Designing a minibinder for a HicA family toxin

The surface this binder covers is made of strands, a neighbouring helix and nearby loops on a type II toxin-antitoxin system HicA family toxin from Parasutterella. All structures and binding outcomes here are computed rather than measured.

The target sequence: MLLKLVTSEGNILTKNDKLLIRLTKFPTASDITFNELCSVLSSLGFDWTGDRGGSHGRFVSRSSKSDVIFCARPHPRNVLGRGTIRNIVESLRTMGYL

The starting minibinder, 93 residues long: DIRRRGEEALRILRRRDPASPEERAEAFAAARELARSGVVDGLHPSAFFVLFEHSEELGLSREEKIDLLRRAARAARRFGYDAAAEHFEEELQ

A model of the two together, with the target as the first chain:
């Protein structure tokens, strides 16, 4: 059961709800950090698995191993490019999380 | 329409709840046609992950998997999805 408007703390929207709005808005956001992406994707059920010692990795759904989102850590500014955000959002929509 | 049927097949194959054997068989037939036709090359690169996850059930040969990987890498580059493209290219090594 989903609480559409109220959390257990009485807030209308959670921080992750607000991040999701930013992630999916038009025009595509240019200021989303990698940590913010990890937070909102975790709320959607994805864990960052990291590549072994590298900057490349993948988010993998806890509920379906075929639901994978590839991502490279941004460098040096830790902010993701608009193209990356657009493709991540389209991946989420294609997979049915949005 | 290969695209419409193929996209529906991918949705069915993603489902957590098992489809009936008949519905799954139809989905595999449509997904196989999607993979072999080149129509999937115009879809978002995430579609290829469903095909690779089900490659045995789709009956894809080793050569067909390699061809599909090359096509997936090209599709990812066209969409500007560099992280996916690098993954597919790495699998070809």
């Amino acid at each position: 059961m989903l609480l559409k408007l109220v959390t257990s703390e009485g807030n209308i929207l959670t921080k992750n709800d607000k991040l999701l709005i930013r992630l999916t808005k038009f025009p595509t956001a240019s200021d989303i950090t990698f940590n913010e992406l990890c937070s909102v994707l975790s709320s959607l059920g994805f864990d960052w698995t990291g590549d072994r010692g590298g900057s490349h990795g993948r988010f993998v759904s806890r509920s379906s191993k075929s639901d994978v989102i590839f991502c490279a850590r941004p460098h040096p500014r830790n902010v993701l490019g608009r193209g990356t955000i657009r493709n991540i959002v389209e991946s989420l929509r294609t997979m049915g999380y949005l | 329409d290969i695209r419409r049927r193929g996209e529906e097949a991918l949705r069915i194959l993603r489902r957590r709840d098992p489809a009936s054997p008949e519905e799954r068989a139809e989905a595999f037939a449509a997904a196989r046609e999607l993979a072999r036709s080149g129509v999937v090359d115009g879809l978002h690169p995430s579609a290829f992950f469903v095909l690779f996850e089900h490659s045995e059930e789709l009956g894809l040969s080793r050569e067909e998997k390699i061809d599909l990987l090359r096509r997936a890498a090209r599709a990812a580059r066209r969409f500007g999805y560099d992280a996916a493209a690098e993954h597919f290219e790495e699998e070809l090594q």

Each trial makes one substitution in the current lead, the best binder so far, which is initially the starting design.

How does E to L at position 86 affect affinity? No discernible change is predicted. E86, in the binder's fifth helix, hydrogen bonds to target H56. Leucine only grazes target S55 and H56, while binder H87 gains contact with H56, perhaps compensating. The substitution is not kept.

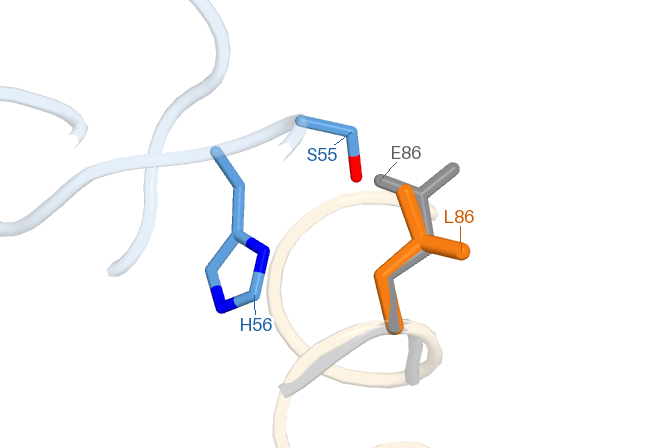
E to L at position 86 beside target S55 and H56, with the old side chain gray, the new one orange and target residues blue. Dashes in these pictures mark polar contacts in a single prediction; the text goes by what most predictions agree on, which may be fewer bonds.

What does A to G at position 83 do to binding? It is predicted to impair it. A83, also in the fifth helix, rests against target F70 and C71. Glycine gives no reliable pose, possibly because it removes the contacting methyl group and loosens the helix.

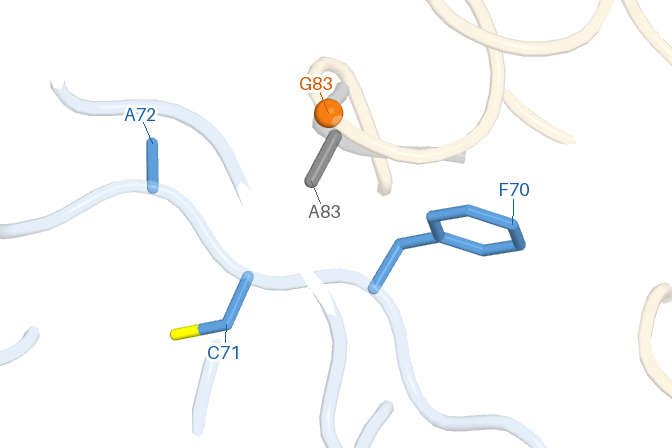
A to G at position 83, overlaid on the earlier pose, with target F70, C71 and A72.

Is Y to F at position 81 a gain, a loss or neutral? A predicted loss. From a binder loop, Y81 touches target F70 and N87 and hydrogen bonds to the F70 backbone. Phenylalanine lacks the hydroxyl, which may be why the variant cannot be placed confidently.

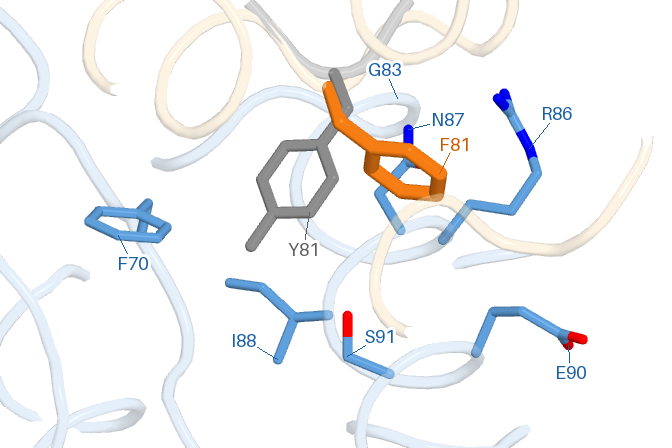
Y to F at position 81, overlaid on the earlier pose, near target F70 and N87.

Would A to W at position 83 destabilise the complex? Yes, according to the prediction. The binding pose becomes uncertain, suggesting that a bulky indole cannot fit where alanine meets target F70 and C71.

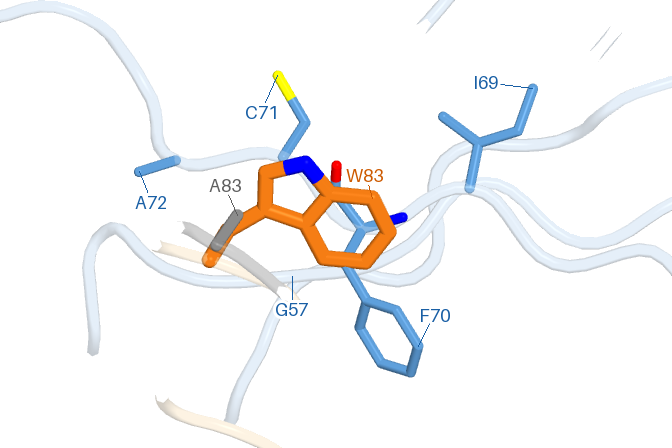
A to W at position 83, overlaid on the earlier pose, near target F70 and C71.

Is binding stronger or weaker with A to E at position 83? Weaker, as modelled, with no dependable pose. Glutamate would bring both bulk and charge against target F70 and C71. Together with glycine and tryptophan, it points to a snug, nonpolar space.

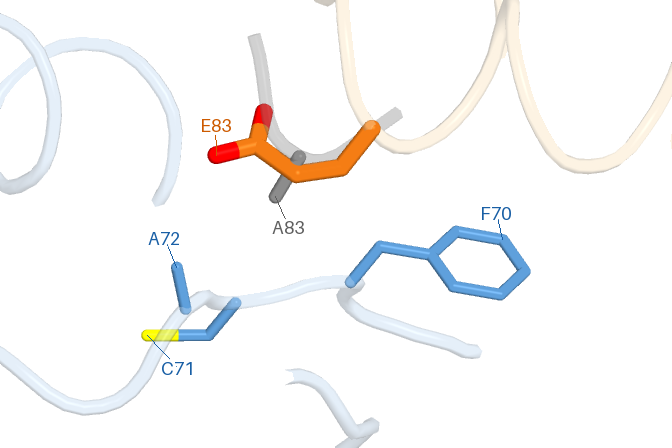
A to E at position 83, with target F70, C71 and A72.

Would E to D at position 86 make the binder better? Probably not; predicted binding is about unchanged. Aspartate keeps the hydrogen bond to target H56 and also leans against it, while binder Y81 loses its packing with target F70. Since leucine fares similarly, that bond seems dispensable. The starting design remains the current lead.

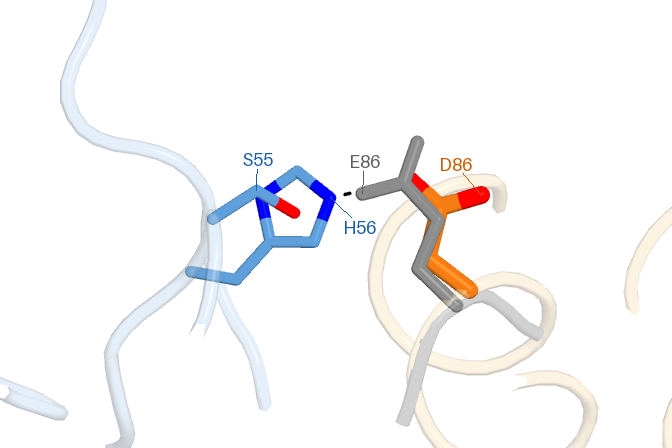
E to D at position 86, with target S55 and H56.

What is the effect of R to Q at position 14? Computed affinity decreases. R14, in the binder's first helix, lies against target T94 and M95 and hydrogen bonds to the T94 backbone. Glutamine yields no trustworthy pose, perhaps for want of arginine's reach or charge.

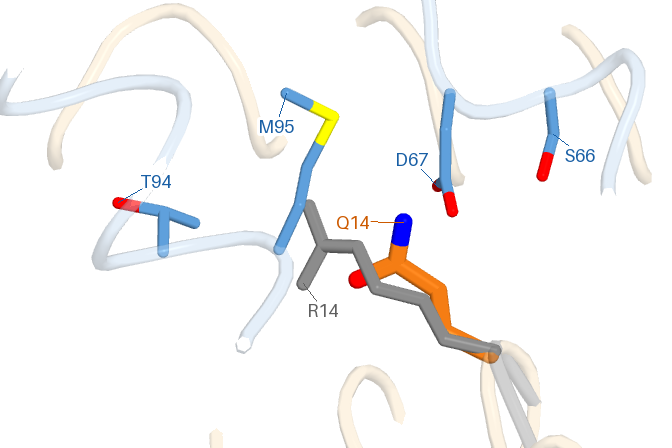
R to Q at position 14, overlaid on the earlier pose, near target D67, T94 and M95.

And H to P at position 44? It impairs predicted binding. H44, in a binder loop, hydrogen bonds to the side chain and backbone of target N87 and touches target E90 and S91. Proline cannot donate hydrogen bonds and restricts the backbone, either of which could explain its unsettled pose.

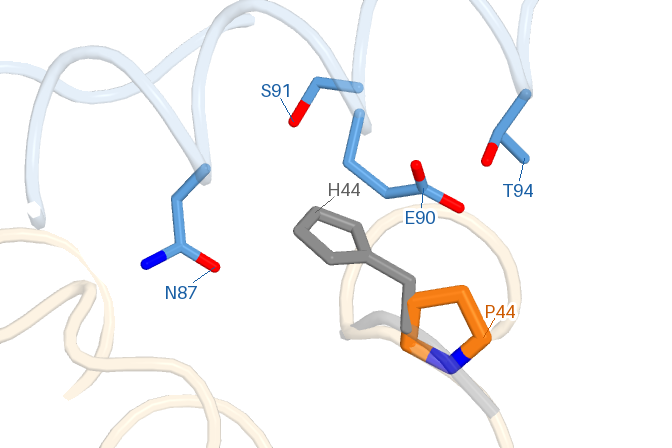
H to P at position 44, overlaid on the earlier pose, near target N87, E90 and S91.

Does R to D at position 14 count as a gain or a loss? A computed loss, with no convincing pose. Aspartate probably cannot reach target T94 and M95 as arginine does, and nearby target D67 may repel it.

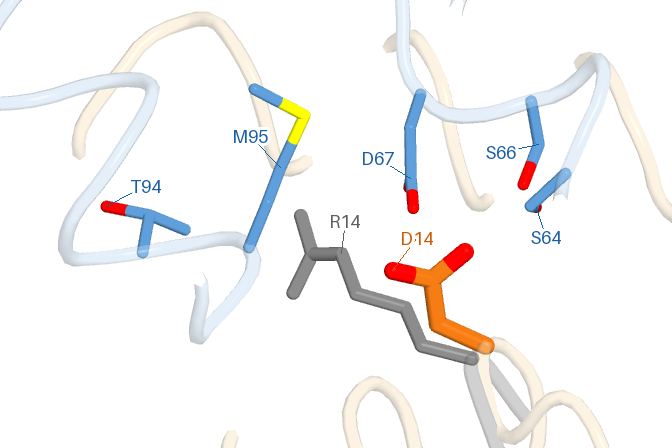
R to D at position 14, overlaid on the earlier pose, near target D67, T94 and M95.

Would you expect Y to W at position 81 to destabilise the complex? Yes, it is modelled as less stable, and its geometry is uncertain. Although aromatic and able to donate a hydrogen bond, tryptophan may be poorly shaped to reproduce tyrosine's link to the target F70 backbone.

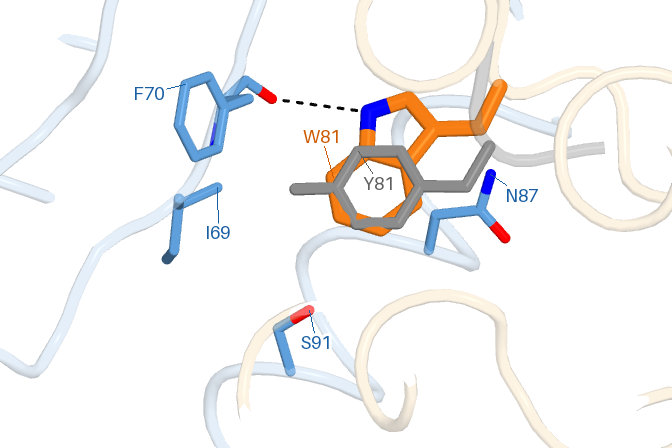
Y to W at position 81, with target I69, F70, N87 and S91.

Stronger or weaker with H to F at position 87? Predicted binding is stronger. Both rings reach target F70 from the binder's fifth helix, but the more hydrophobic phenylalanine plausibly suits it better. Binder R14 also trades its hydrogen bond to target T94 for a salt bridge with target D67 and a bond from its own backbone to target S64. Binder F49 replaces E53 against target S66, and binder S46 leaves target S91. This variant becomes the current lead.

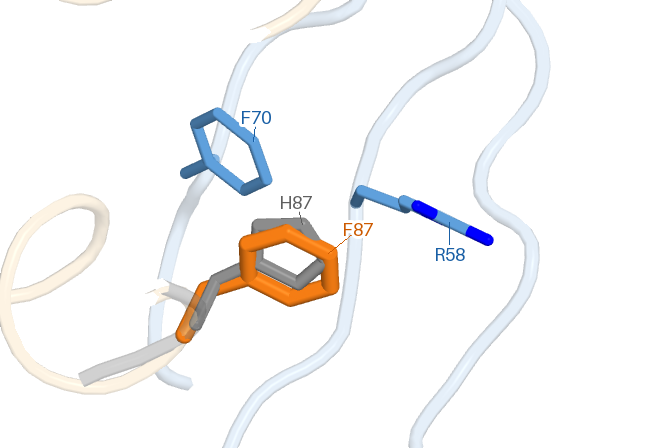
H to F at position 87, with target R58 and F70.

Would Y to F at position 81 improve this new lead? Probably not; it is predicted to be worse. The ring still touches target N87 but loses both its packing and its hydrogen bond with target F70, implicating the missing hydroxyl. Elsewhere, binder H44 gains a hydrogen bond to target S91, and the backbone of binder F79 loses one to target N87.

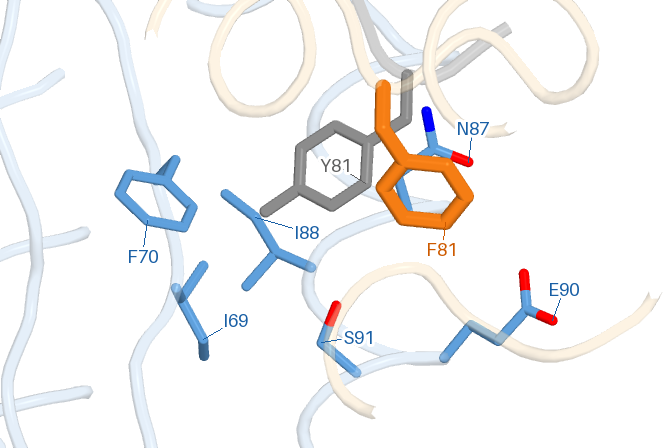
Y to F at position 81, near target F70, N87 and S91.

How does H to D at position 44 affect affinity? Predicted affinity increases. In the current lead, histidine merely rests against target E90 and S91. Aspartate hydrogen bonds to S91 and touches both S91 and T94 on the target helix; a carboxylate is a good acceptor for a serine hydroxyl, which may explain the gain. Binder S46 now meets target M95, while binder F79 loses its backbone bond to target N87. D44 is carried forward with F87.

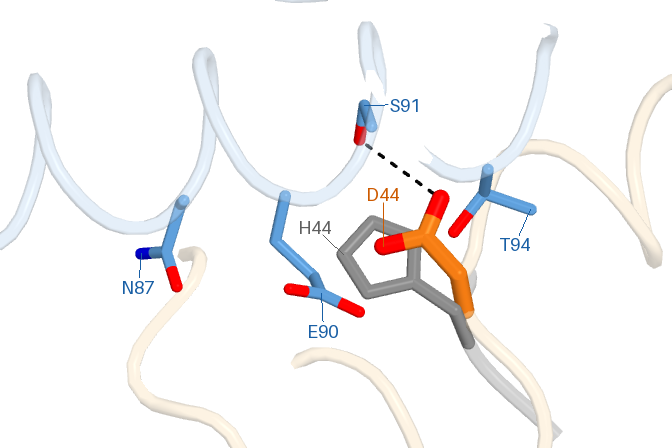
H to D at position 44, with target N87, E90, S91 and T94.

What does Y to F at position 81 do with D44 in place? It greatly impairs predicted binding and leaves no credible pose. Phenylalanine has now lost in three backgrounds, strengthening the case that tyrosine's bond to the target F70 backbone matters.

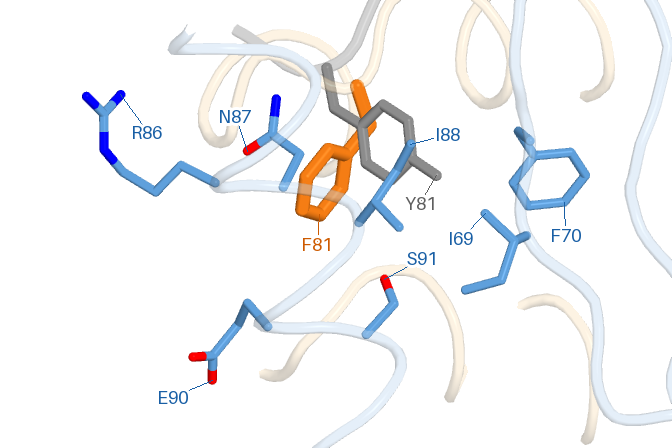
Y to F at position 81, overlaid on the earlier pose, near target I69, F70 and N87.

Is A to G at position 83 a gain, a loss or neutral in this lead? A large predicted loss. Without the methyl against target F70 and C71, the pose is again unreliable, so the improvements elsewhere apparently cannot replace this alanine.

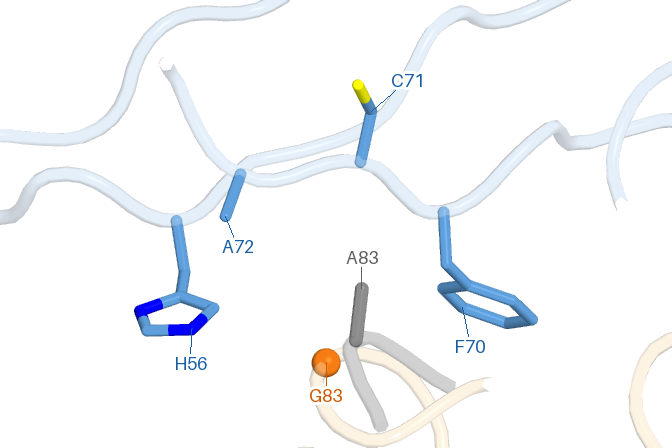
A to G at position 83, overlaid on the earlier pose, near target H56, F70 and C71.

Would F to S at position 88 destabilise the complex? Yes, severely, by prediction. In the current lead, F88 in the fifth helix also presses on target F70. Small, polar serine gives no well-defined complex, probably because it strips away hydrophobic surface.

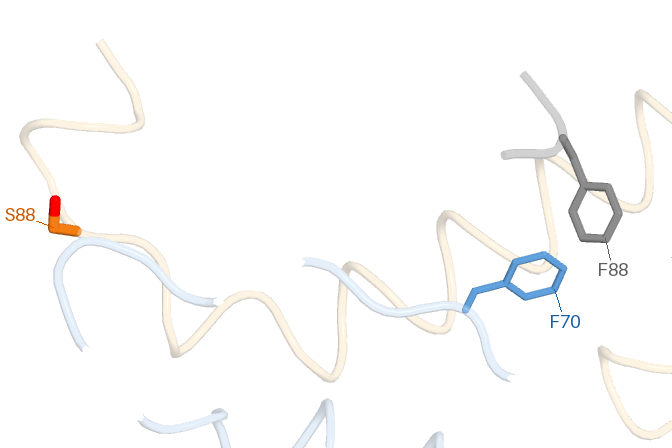
F to S at position 88, overlaid on the earlier pose, with target F70.

Is binding stronger or weaker with F to H at position 49? Stronger, as computed. From the binder's third helix, histidine keeps phenylalanine's contacts with target S66, V68 and F70 and adds a hydrogen bond to the S66 backbone, a plausible source of the gain. Binder R14 also gains a hydrogen bond to the target M95 backbone, while binder E53 and F87 pick up target S66 and R58, respectively. H49 joins the current lead.

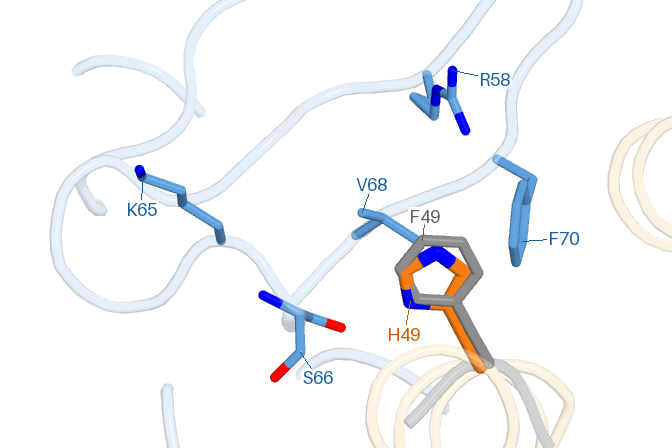
F to H at position 49, near target S66, V68 and F70.

Would A to G at position 84 make the binder better? Probably not; the prediction is far worse. A84, in the binder's fifth helix, sits against target F70. Glycine leaves the pose in doubt, perhaps through lost packing or a more flexible helix.

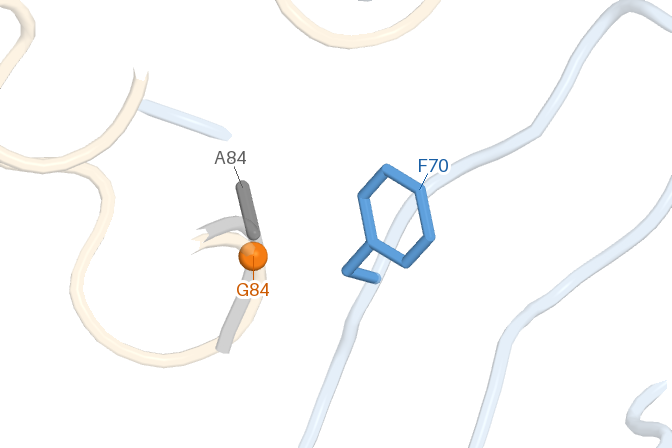
A to G at position 84, with target F70.

What is the effect of F to L at position 87? Modelled affinity drops sharply. Binder F87 lies against target R58 and F70, whereas the leucine variant cannot be positioned reliably. With histidine also inferior, the site appears to prefer a side chain that is both flat and hydrophobic.

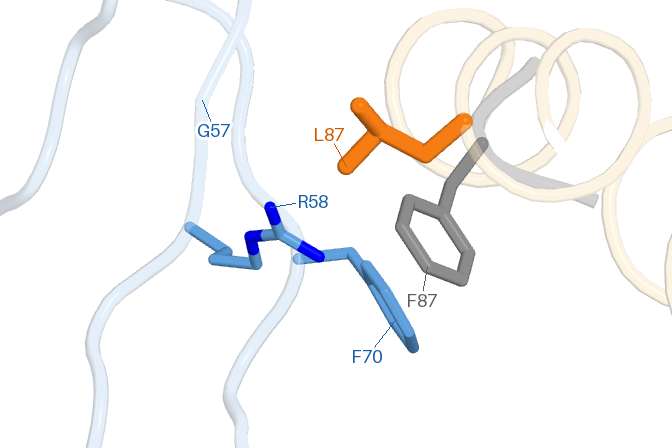
F to L at position 87, overlaid on the earlier pose, near target R58 and F70.

The best design combines H to F at position 87, H to D at position 44 and F to H at position 49. It is predicted to bind far better than the start, with a confidently modelled interface.

Its sequence: DIRRRGEEALRILRRRDPASPEERAEAFAAARELARSGVVDGLDPSAFHVLFEHSEELGLSREEKIDLLRRAARAARRFGYDAAAEFFEEELQ

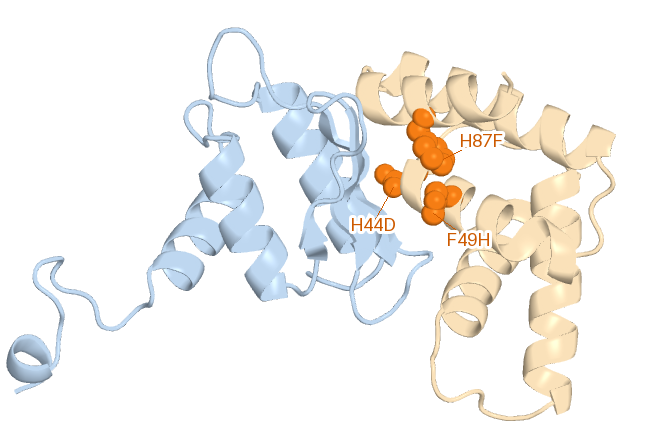
The final complex, with the target pale blue, the binder pale orange and side chains that differ from the start as orange spheres.

The predictions favor a binder that surrounds target F70, with alanines at positions 83 and 84, phenylalanines at 87 and 88, and a tyrosine at 81 that hydrogen bonds to its backbone. Around this centre they favor polar partners: histidine at 49 for the target S66 backbone, aspartate at 44 for target S91, and a long, positive arginine at 14 for target D67 and M95. Position 86 seems tolerant, accepting leucine or aspartate in the starting design.

The predictions argue against glycine at 83 or 84, bulk or negative charge at 83, other aromatic rings at 81, proline at 44, shorter neutral or acidic side chains at 14, and smaller, nonaromatic ones at 87 or 88.